# Fitting a nanobody to a plasmid stabilization protein

The site on this plasmid stabilization protein from the Patescibacteria group posed a mixed chemical problem. Phenylalanine, isoleucine and leucine side chains lay among amides, lysines and an arginine, so a binder had to cover a greasy surface without stranding polar groups away from water.

Target sequence: MKFSFEPELFRKIQEINKKNPKLSKKIQKQLRLFSIDPKYPSLKAHKLKGGLSERWSIYIEENMRMIYYLNVDEAVFFDIGTHDEVYRRK

Starting nanobody (VHH): EVQLVESGGGLVQAGGSLRLSCAASGFIFSTDALGWYRQAPGKQRVVVASILSKLSKYYPDSVKGRFTISRDNAKNTVYLQMNSLKPEDTAVYYCAKLLIPGLEPEHWGQGTQVTVSS

Backbone model:
Amino acid sequence: MKFSFEPELFRKIQEINKKNPKLSKKIQKQLRLFSIDPKYPSLKAHKLKGGLSERWSIYIEENMRMIYYLNVDEAVFFDIGTHDEVYRRK
Amino acid sequence: EVQLVESGGGLVQAGGSLRLSCAASGFIFSTDALGWYRQAPGKQRVVVASILSKLSKYYPDSVKGRFTISRDNAKNTVYLQMNSLKPEDTAVYYCAKLLIPGLEPEHWGQGTQVTVSS
């Protein structure tokens, strides 16, 4: 599965890599699995219910998710946060 | 097996330009990020450019505006255009395969020497 990042999330991932390298490694592990198979079980991929647009969530670690939408043949990640933060921002 | 083969290094005078090439094989080239790194004598290997797509490029401030990374998916090749070269750009330049631009590489090439004389 091809993926990309919206600019603000891309910047945040760079900051996470500098300030929290353990979280950065978990993000990279999960995105590698996503690139191979977005339905891989450890991703716990699911569609977010509610809101006005279709969005999907993948598991990074306990209490941390990344959110994407589909654009043609590409997943565009645009948000990272806790489960509650992600649902509040729908 | 992932293979990355750099070429285009050499000796150039300060203010000059070089274009490095990296031929890639052993993976799906169009889905992965590629990058250029350099290692000066006695220093650590550091990023100078990374690319995932035309909209997802990364450059450190030391080379921004002088170096340009690009990729040709049809040729499985990534390029580094280096302009306005300075003696401090002297290093071994490595091609690298990575998942996210600006982050730690997964695989490395053999390297190509770039020497910038004053």
């Amino acid at each position: 599965m091809k993926f990309s990042f919206e600019p603000e999330l891309f910047r945040k991932i760079q900051e996470i890599n500098k300030k929290n390298p353990k979280l950065s490694k978990k993000i990279q592990k999960q995105l590698r699995l996503f690139s191979i198979d977005p339905k891989y079980p450890s991703l716990k991929a699911h569609k977010l219910k509610g809101g006005l647009s279709e969005r999907w969530s993948i598991y990074i670690e306990e209490n941390m998710r990344m959110i994407y939408y589909l654009n043609v043949d590409e997943a565009v990640f645009f948000d990272i946060g806790t489960h509650d933060e992600v649902y509040r921002r729908k | 097996e992932v293979q990355l083969v750099e070429s285009g290094g050499g000796l150039v005078q300060a203010g000059g330009s070089l274009r490095l090439s990296c031929a890639a094989s052993g993976f799906i080239f169009s889905t992965d990020a590629l990058g250029w790194y350099r290692q000066a004598p006695g220093k650590q290997r550091v990023v100078v450019a990374s690319i995932l797509s035309k909209l997802s490029k990364y450059y450190p401030d030391s080379v921004k505006g002088r170096f340009t990374i690009s990729r040709d998916n049809a040729k499985n090749t990534v390029y580094l255009q280096m302009n306005s070269l300075k003696p401090e750009d002297t290093a071994v330049y490595y091609c690298a395969k990575l998942l996210i631009p600006g982050l730690e590489p997964e695989h490395w090439g053999q390297g190509t020497q770039v020497t910038v004389s004053s």

Every structure and binding outcome here was computed, and nothing was measured. Numbering runs sequentially along each chain rather than following an antibody scheme.

In the starting model, the binder's CDR3 residues L99, I100, P101 and L103 covered a patch that included target F3, F5, F10, I13 and L31. Binder D32 and E106 formed salt bridges with target R32, which also had the like charge of binder K97 nearby. Each mutant was built on and compared with the reference, meaning the best design up to that point. All mutations were in the binder.

## 1. L103Q

L103 in CDR3 rested against target I13, N17 and Q28. Taken alone, the L103Q mutant was predicted to bind far less tightly than the reference. It could not be placed reliably on the target, so its new contacts were unknown. Glutamine might seem a good partner for the target's amides, but it probably gave up useful nonpolar contact with I13.

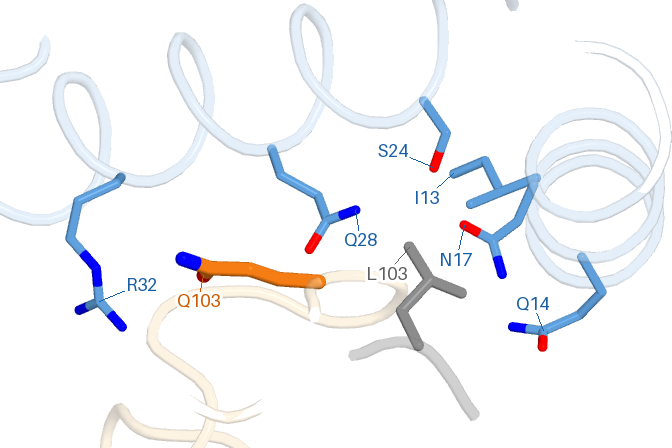
L103Q laid onto the reference's pose, with the old side chain gray, the new one orange, and target residues including I13, N17 and Q28 blue. Only one of the repeated predictions is pictured each time, with dashes for its possible hydrogen bonds; the description keeps to bonds found in a majority of the models.

## 2. T31W

T31 in CDR1 lay against target K2. Relative to the reference, T31W made the predicted interaction neither appreciably stronger nor weaker, and it was not kept. Tryptophan leaned on the same lysine, so the larger ring apparently added little here.

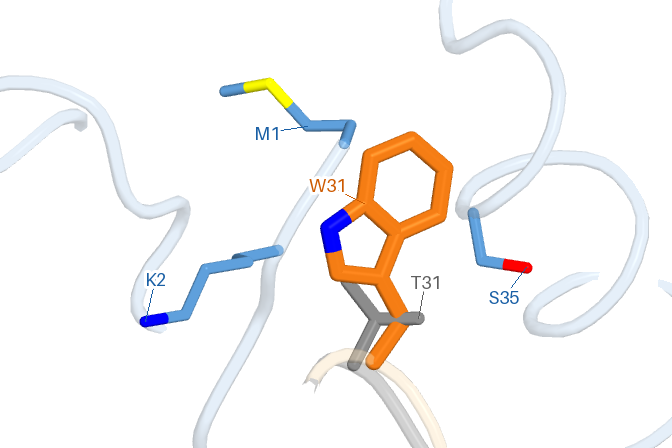
T31W beside target M1, K2 and S35.

## 3. P101D

P101 in CDR3 contacted target F10 and made a backbone hydrogen bond to target Q14. In the predictions, P101D underperformed the reference by a wide margin. No dependable binding geometry emerged. Proline both restrains a loop and offers a nonpolar face to an aromatic ring, and a charged aspartate presumably did neither.

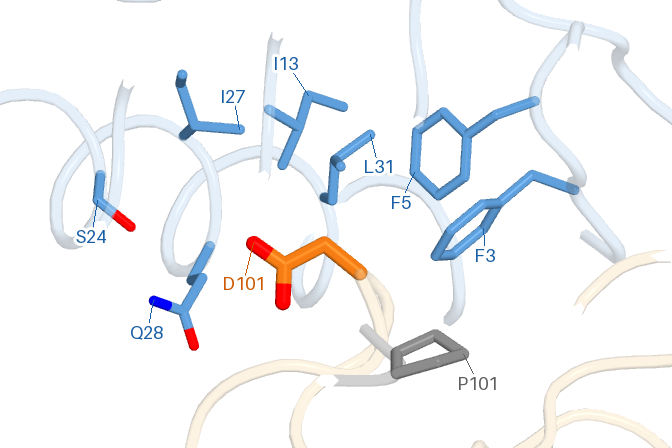
P101D superimposed on the reference's pose, with target residues including F3, F5, I13 and L31.

## 4. L103I

This mutation swapped the leucine touching target I13, N17 and Q28 for its isomer. On its own, L103I was expected to bind much less tightly than the reference, and its placement was uncertain. Since both glutamine and isoleucine fell short, the position probably depended on leucine's shape as well as its hydrophobicity. Isoleucine branches closer to the backbone, which can alter both packing and loop conformation.

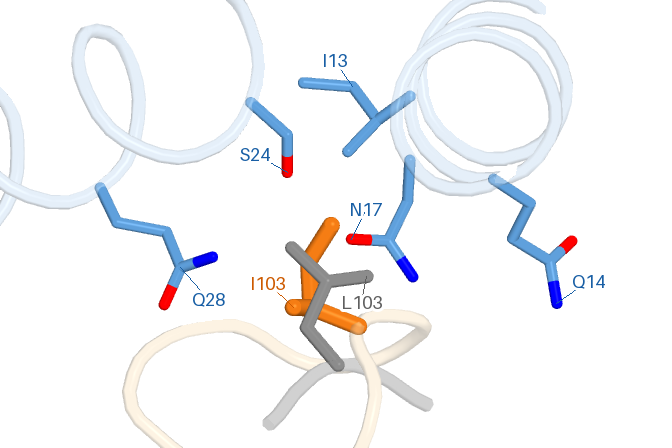
L103I among target I13, Q14, N17, S24 and Q28.

## 5. S30W+G102S

S30 in CDR1 only grazed target K2, and G102 in CDR3 lightly brushed target Q14 and N17. Relative to the reference, S30W+G102S made the modelled interaction far weaker. The model gave no trustworthy contacts. The loop may have needed glycine's backbone freedom, or the tryptophan may have been too bulky, but the effects could not be separated.

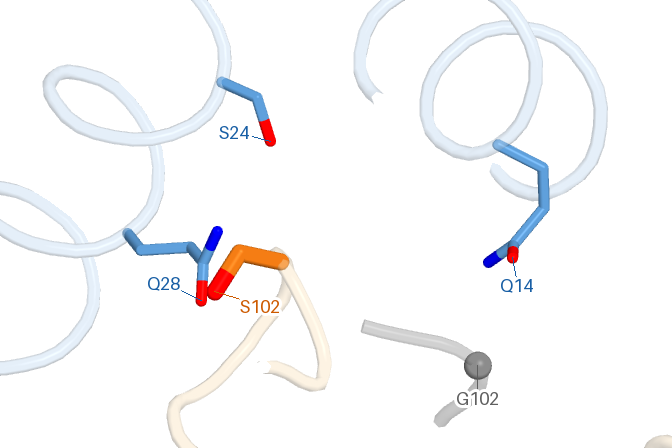
G102S from the double mutant, laid onto the reference's pose, with target Q14, S24 and Q28.

## 6. E104L

E104 in CDR3 made only marginal contact with target Q28. Set against the reference, E104L was predicted to fall far behind. Its position on the target was unresolved, and the slight original contact did not explain so large a loss. One possibility was that this spot favored an acid near the target's basic residues.

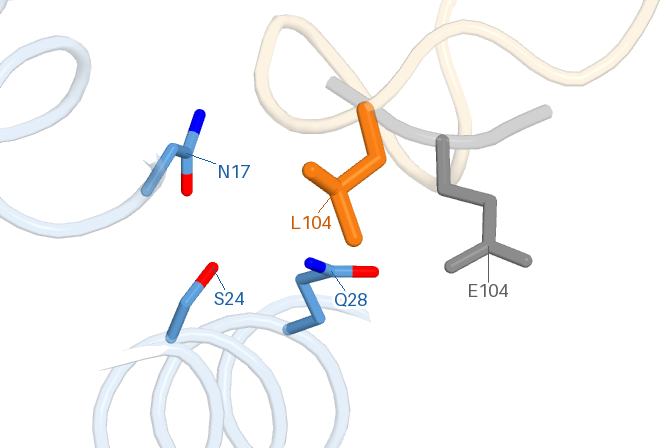
E104L near target N17, S24 and Q28.

## 7. E104G

Here the same glutamate, just within reach of target Q28, lost its side chain entirely. Taken alone, E104G was predicted to bind far more weakly than the reference, with no well-defined complex. Leucine and glycine both removed the carboxylate, which suggested that charge or polarity mattered, although glycine could also have loosened the loop.

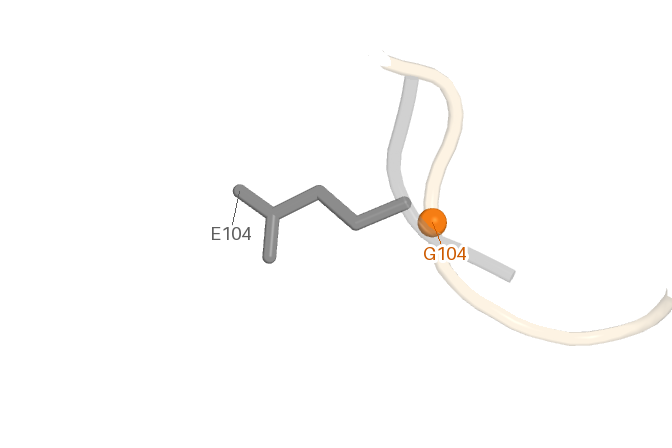
E104G, with no target residue close enough to be drawn.

## 8. T31D

This mutation put an acid in place of the CDR1 threonine lying against target K2. Compared with the reference, T31D weakened the computed interaction. The geometry was too uncertain to show any salt bridge to the lysine. Given that tryptophan was tolerated, this contact may have relied on nonpolar surface, which lysine offers along its hydrocarbon stem.

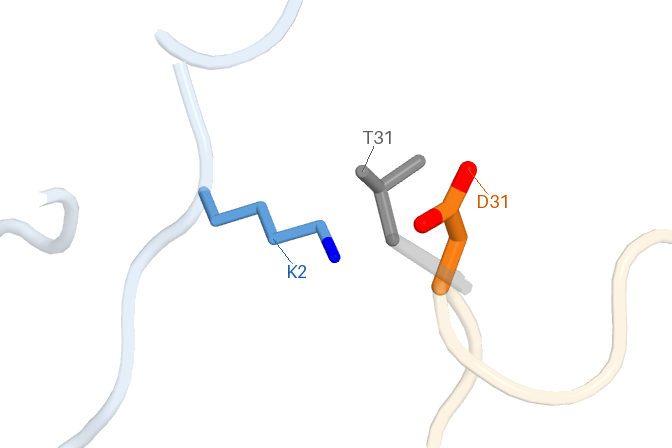
T31D next to target K2.

## 9. I100V+L103F

In CDR3, I100 nestled against target F5, I13 and L31, while L103 met target I13, N17 and Q28. The I100V+L103F pair was predicted to underperform the reference. Neither new side chain could be located with confidence. Valine may have left a gap, or phenylalanine may have fitted poorly where leucine sat, but neither was tested alone.

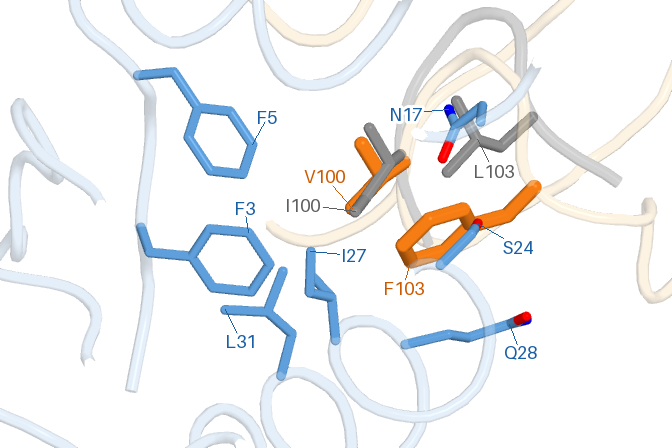
I100V+L103F with target residues including F5, N17, Q28 and L31.

## 10. T31W+K57I

T31 contacted target K2, and K57 in CDR2 just skimmed target F10. Together, T31W+K57I was predicted to bind more tightly than the reference, and this mutant became the new reference.

W31 now lay against target M1 as well as K2, while I57 still made only glancing contact with F10. Because T31W alone had been neutral, the gain seemed to require K57I, either by itself or in cooperation with the tryptophan. Removing a positive charge facing a basic target may have helped, though the contacts at position 57 did not explain the result.

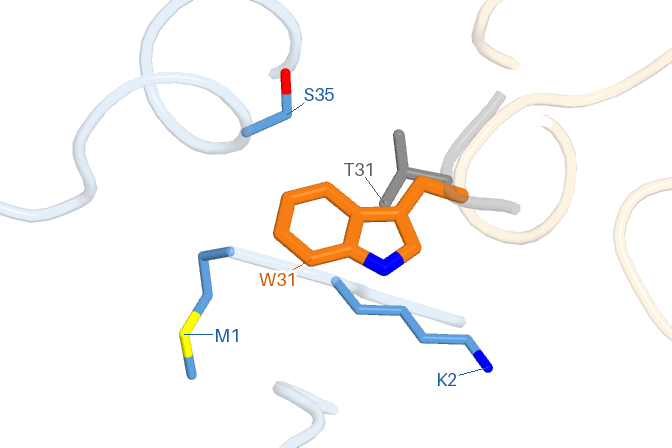
T31W in the double mutant, with target M1, K2 and S35.

## 11. L52F+E106D

L52 in CDR2 sat against target F5, and E106 in CDR3 formed a salt bridge with target R32. Relative to the new reference, L52F+E106D made the predicted interaction much weaker. No reliable arrangement of the complex was found. Phenylalanine could have crowded F5, the shorter acid could have fallen short of R32, or both.

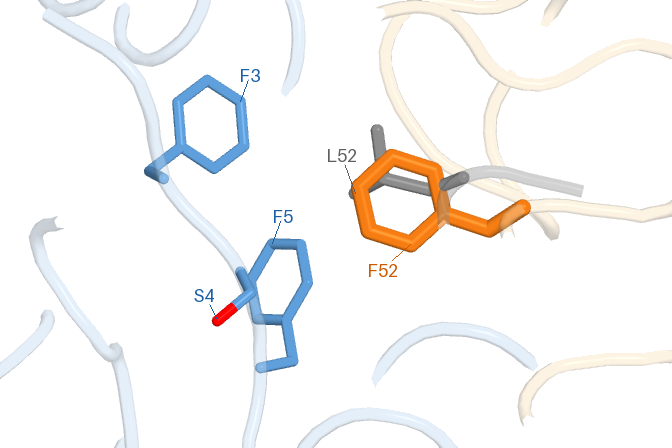
L52F in the double mutant, beside target F3, S4 and F5.

## 12. G102T

G102 in CDR3 had only faint contact with target Q14 and N17. In computed binding, G102T trailed far behind the reference, and its contacts could not be assigned. This time the glycine was changed alone, so the loss belonged to this position. The turn after binder P101 probably had little room for a side chain or needed backbone angles that threonine disfavors.

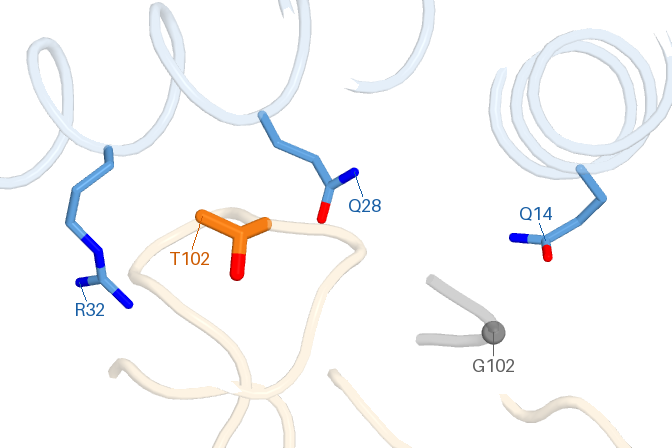
G102T overlaid on the reference's pose, with target Q14, Q28 and R32.

## 13. P101R

Arginine replaced the proline that touched target F10 and hydrogen bonded through the backbone to target Q14. By itself, P101R was expected to bind far less tightly than the reference. The model did not settle on a convincing complex. With both an acid and a base faring badly, losing proline's compact, rigid ring was a likelier cause than the sign of the charge.

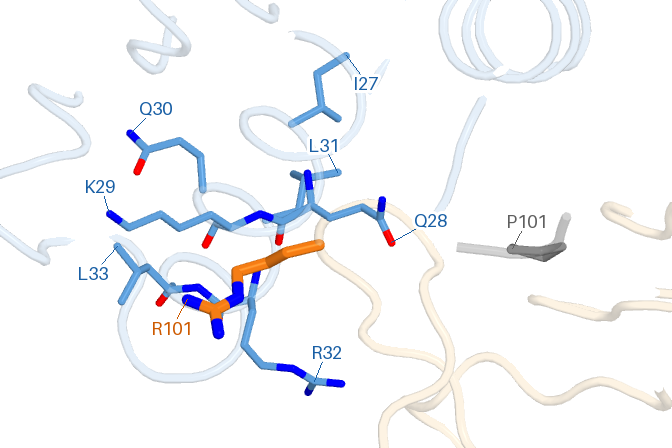
P101R laid onto the reference's pose, with the target stretch from I27 to L33.

## 14. E106R

This mutation reversed the charge of the CDR3 glutamate paired with target R32. Relative to the reference, E106R made the modelled interaction far weaker. Its placement was unreliable, but a salt bridge had plausibly turned into repulsion, in a region that already held binder K97.

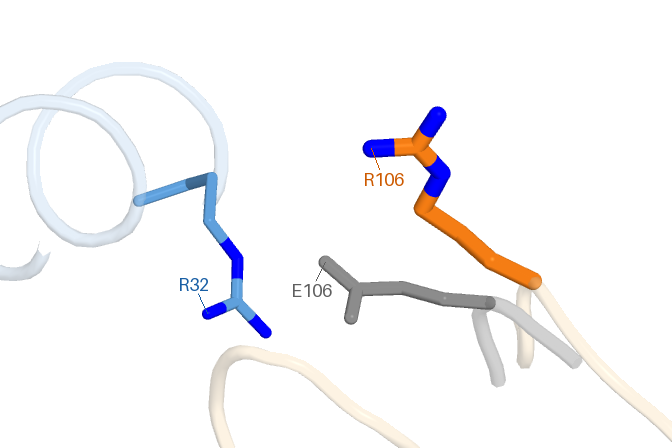
E106R superimposed on the reference's pose, with target R32.

## 15. E104D

E104, which scarcely reached target Q28, was shortened by a methylene group. E104D was predicted to outperform the reference and was carried forward.

D104 formed a salt bridge with target K25 and settled against Q28, making both backbone and side-chain hydrogen bonds to it. The shorter side chain probably held the carboxylate in a better position with less flexibility to lose. That reading also fitted the losses with leucine and glycine, neither of which could pair with a lysine's charge.

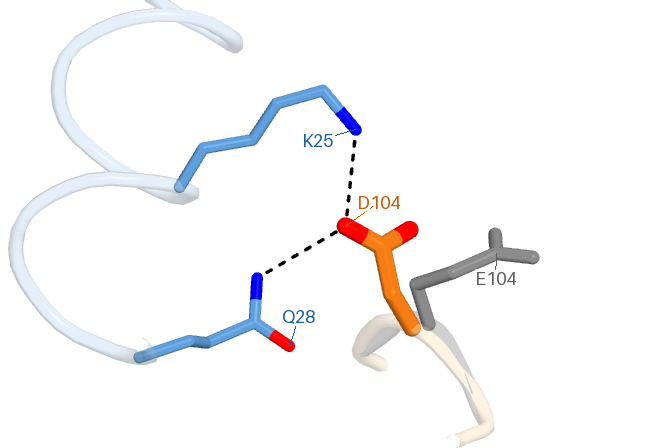
E104D with target K25 and Q28.

## 16. S53N

S53 in CDR2 had no consistent contact with the target. Taken alone, S53N was predicted to bind more tightly than the reference, and it was kept. N53 came just within touching distance of target S4. The longer polar side chain may have filled out the edge of the interface, but so light a contact did not fully explain the gain.

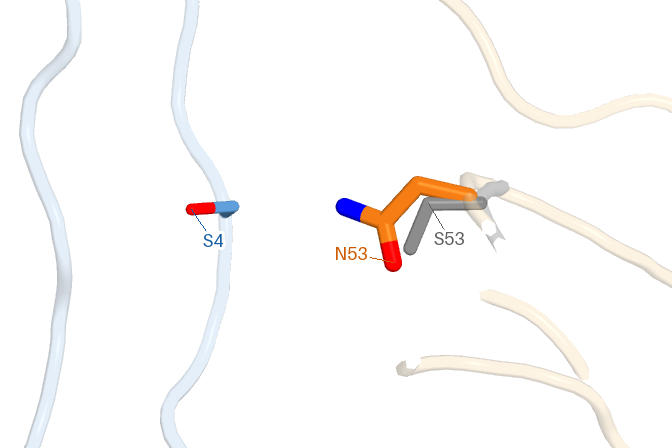
S53N near target S4.

## The resulting design and what the target wants

The best design overall carried T31W+S53N+K57I+E104D. It was predicted to bind far better than the starting nanobody, and its interface was modelled with confidence.

Final sequence: EVQLVESGGGLVQAGGSLRLSCAASGFIFSWDALGWYRQAPGKQRVVVASILNKLSIYYPDSVKGRFTISRDNAKNTVYLQMNSLKPEDTAVYYCAKLLIPGLDPEHWGQGTQVTVSS

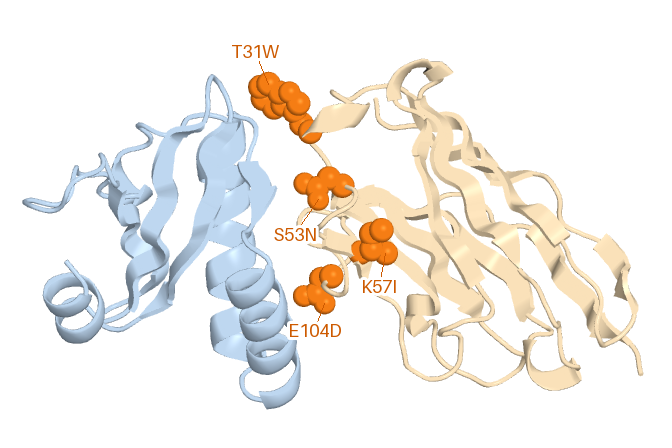
The whole final complex, with the target pale blue, the binder pale orange, and the side chains that differ from the start as orange spheres.

The predictions favored a closely fitted, nonpolar CDR3 at the center of the interface. Binder L99 covered target F3, Q28, L31 and R32, while I100 met target F5 and L31, though neither was probed alone. P101 lay on target F10 with a backbone hydrogen bond to Q14, and L103 fitted against target I13, N17 and Q28. Proline at 101, glycine at 102 and leucine at 103 were preferred to every alternative tried.

Around that core, the models favored acids facing the target's basic residues, with binder D104 serving target K25 and Q28, and binder D32 and E106 serving target R32. Elsewhere, binder L52, S56 and Y58 contacted target F5, F10 and Q14, respectively. The rim was where change was most readily accepted: a tryptophan at 31 over target M1 and K2 was favored when combined with isoleucine at 57, and an asparagine suited position 53.

The predictions argued against putting a charge at binder position 101, adding a side chain at 102, reshaping L103, removing the acid at 104 or reversing it at 106. They also disfavored aspartate at 31 despite the neighboring lysine. What they favored was an intact hydrophobic loop, flanked by acids of the right length to meet the target's charges.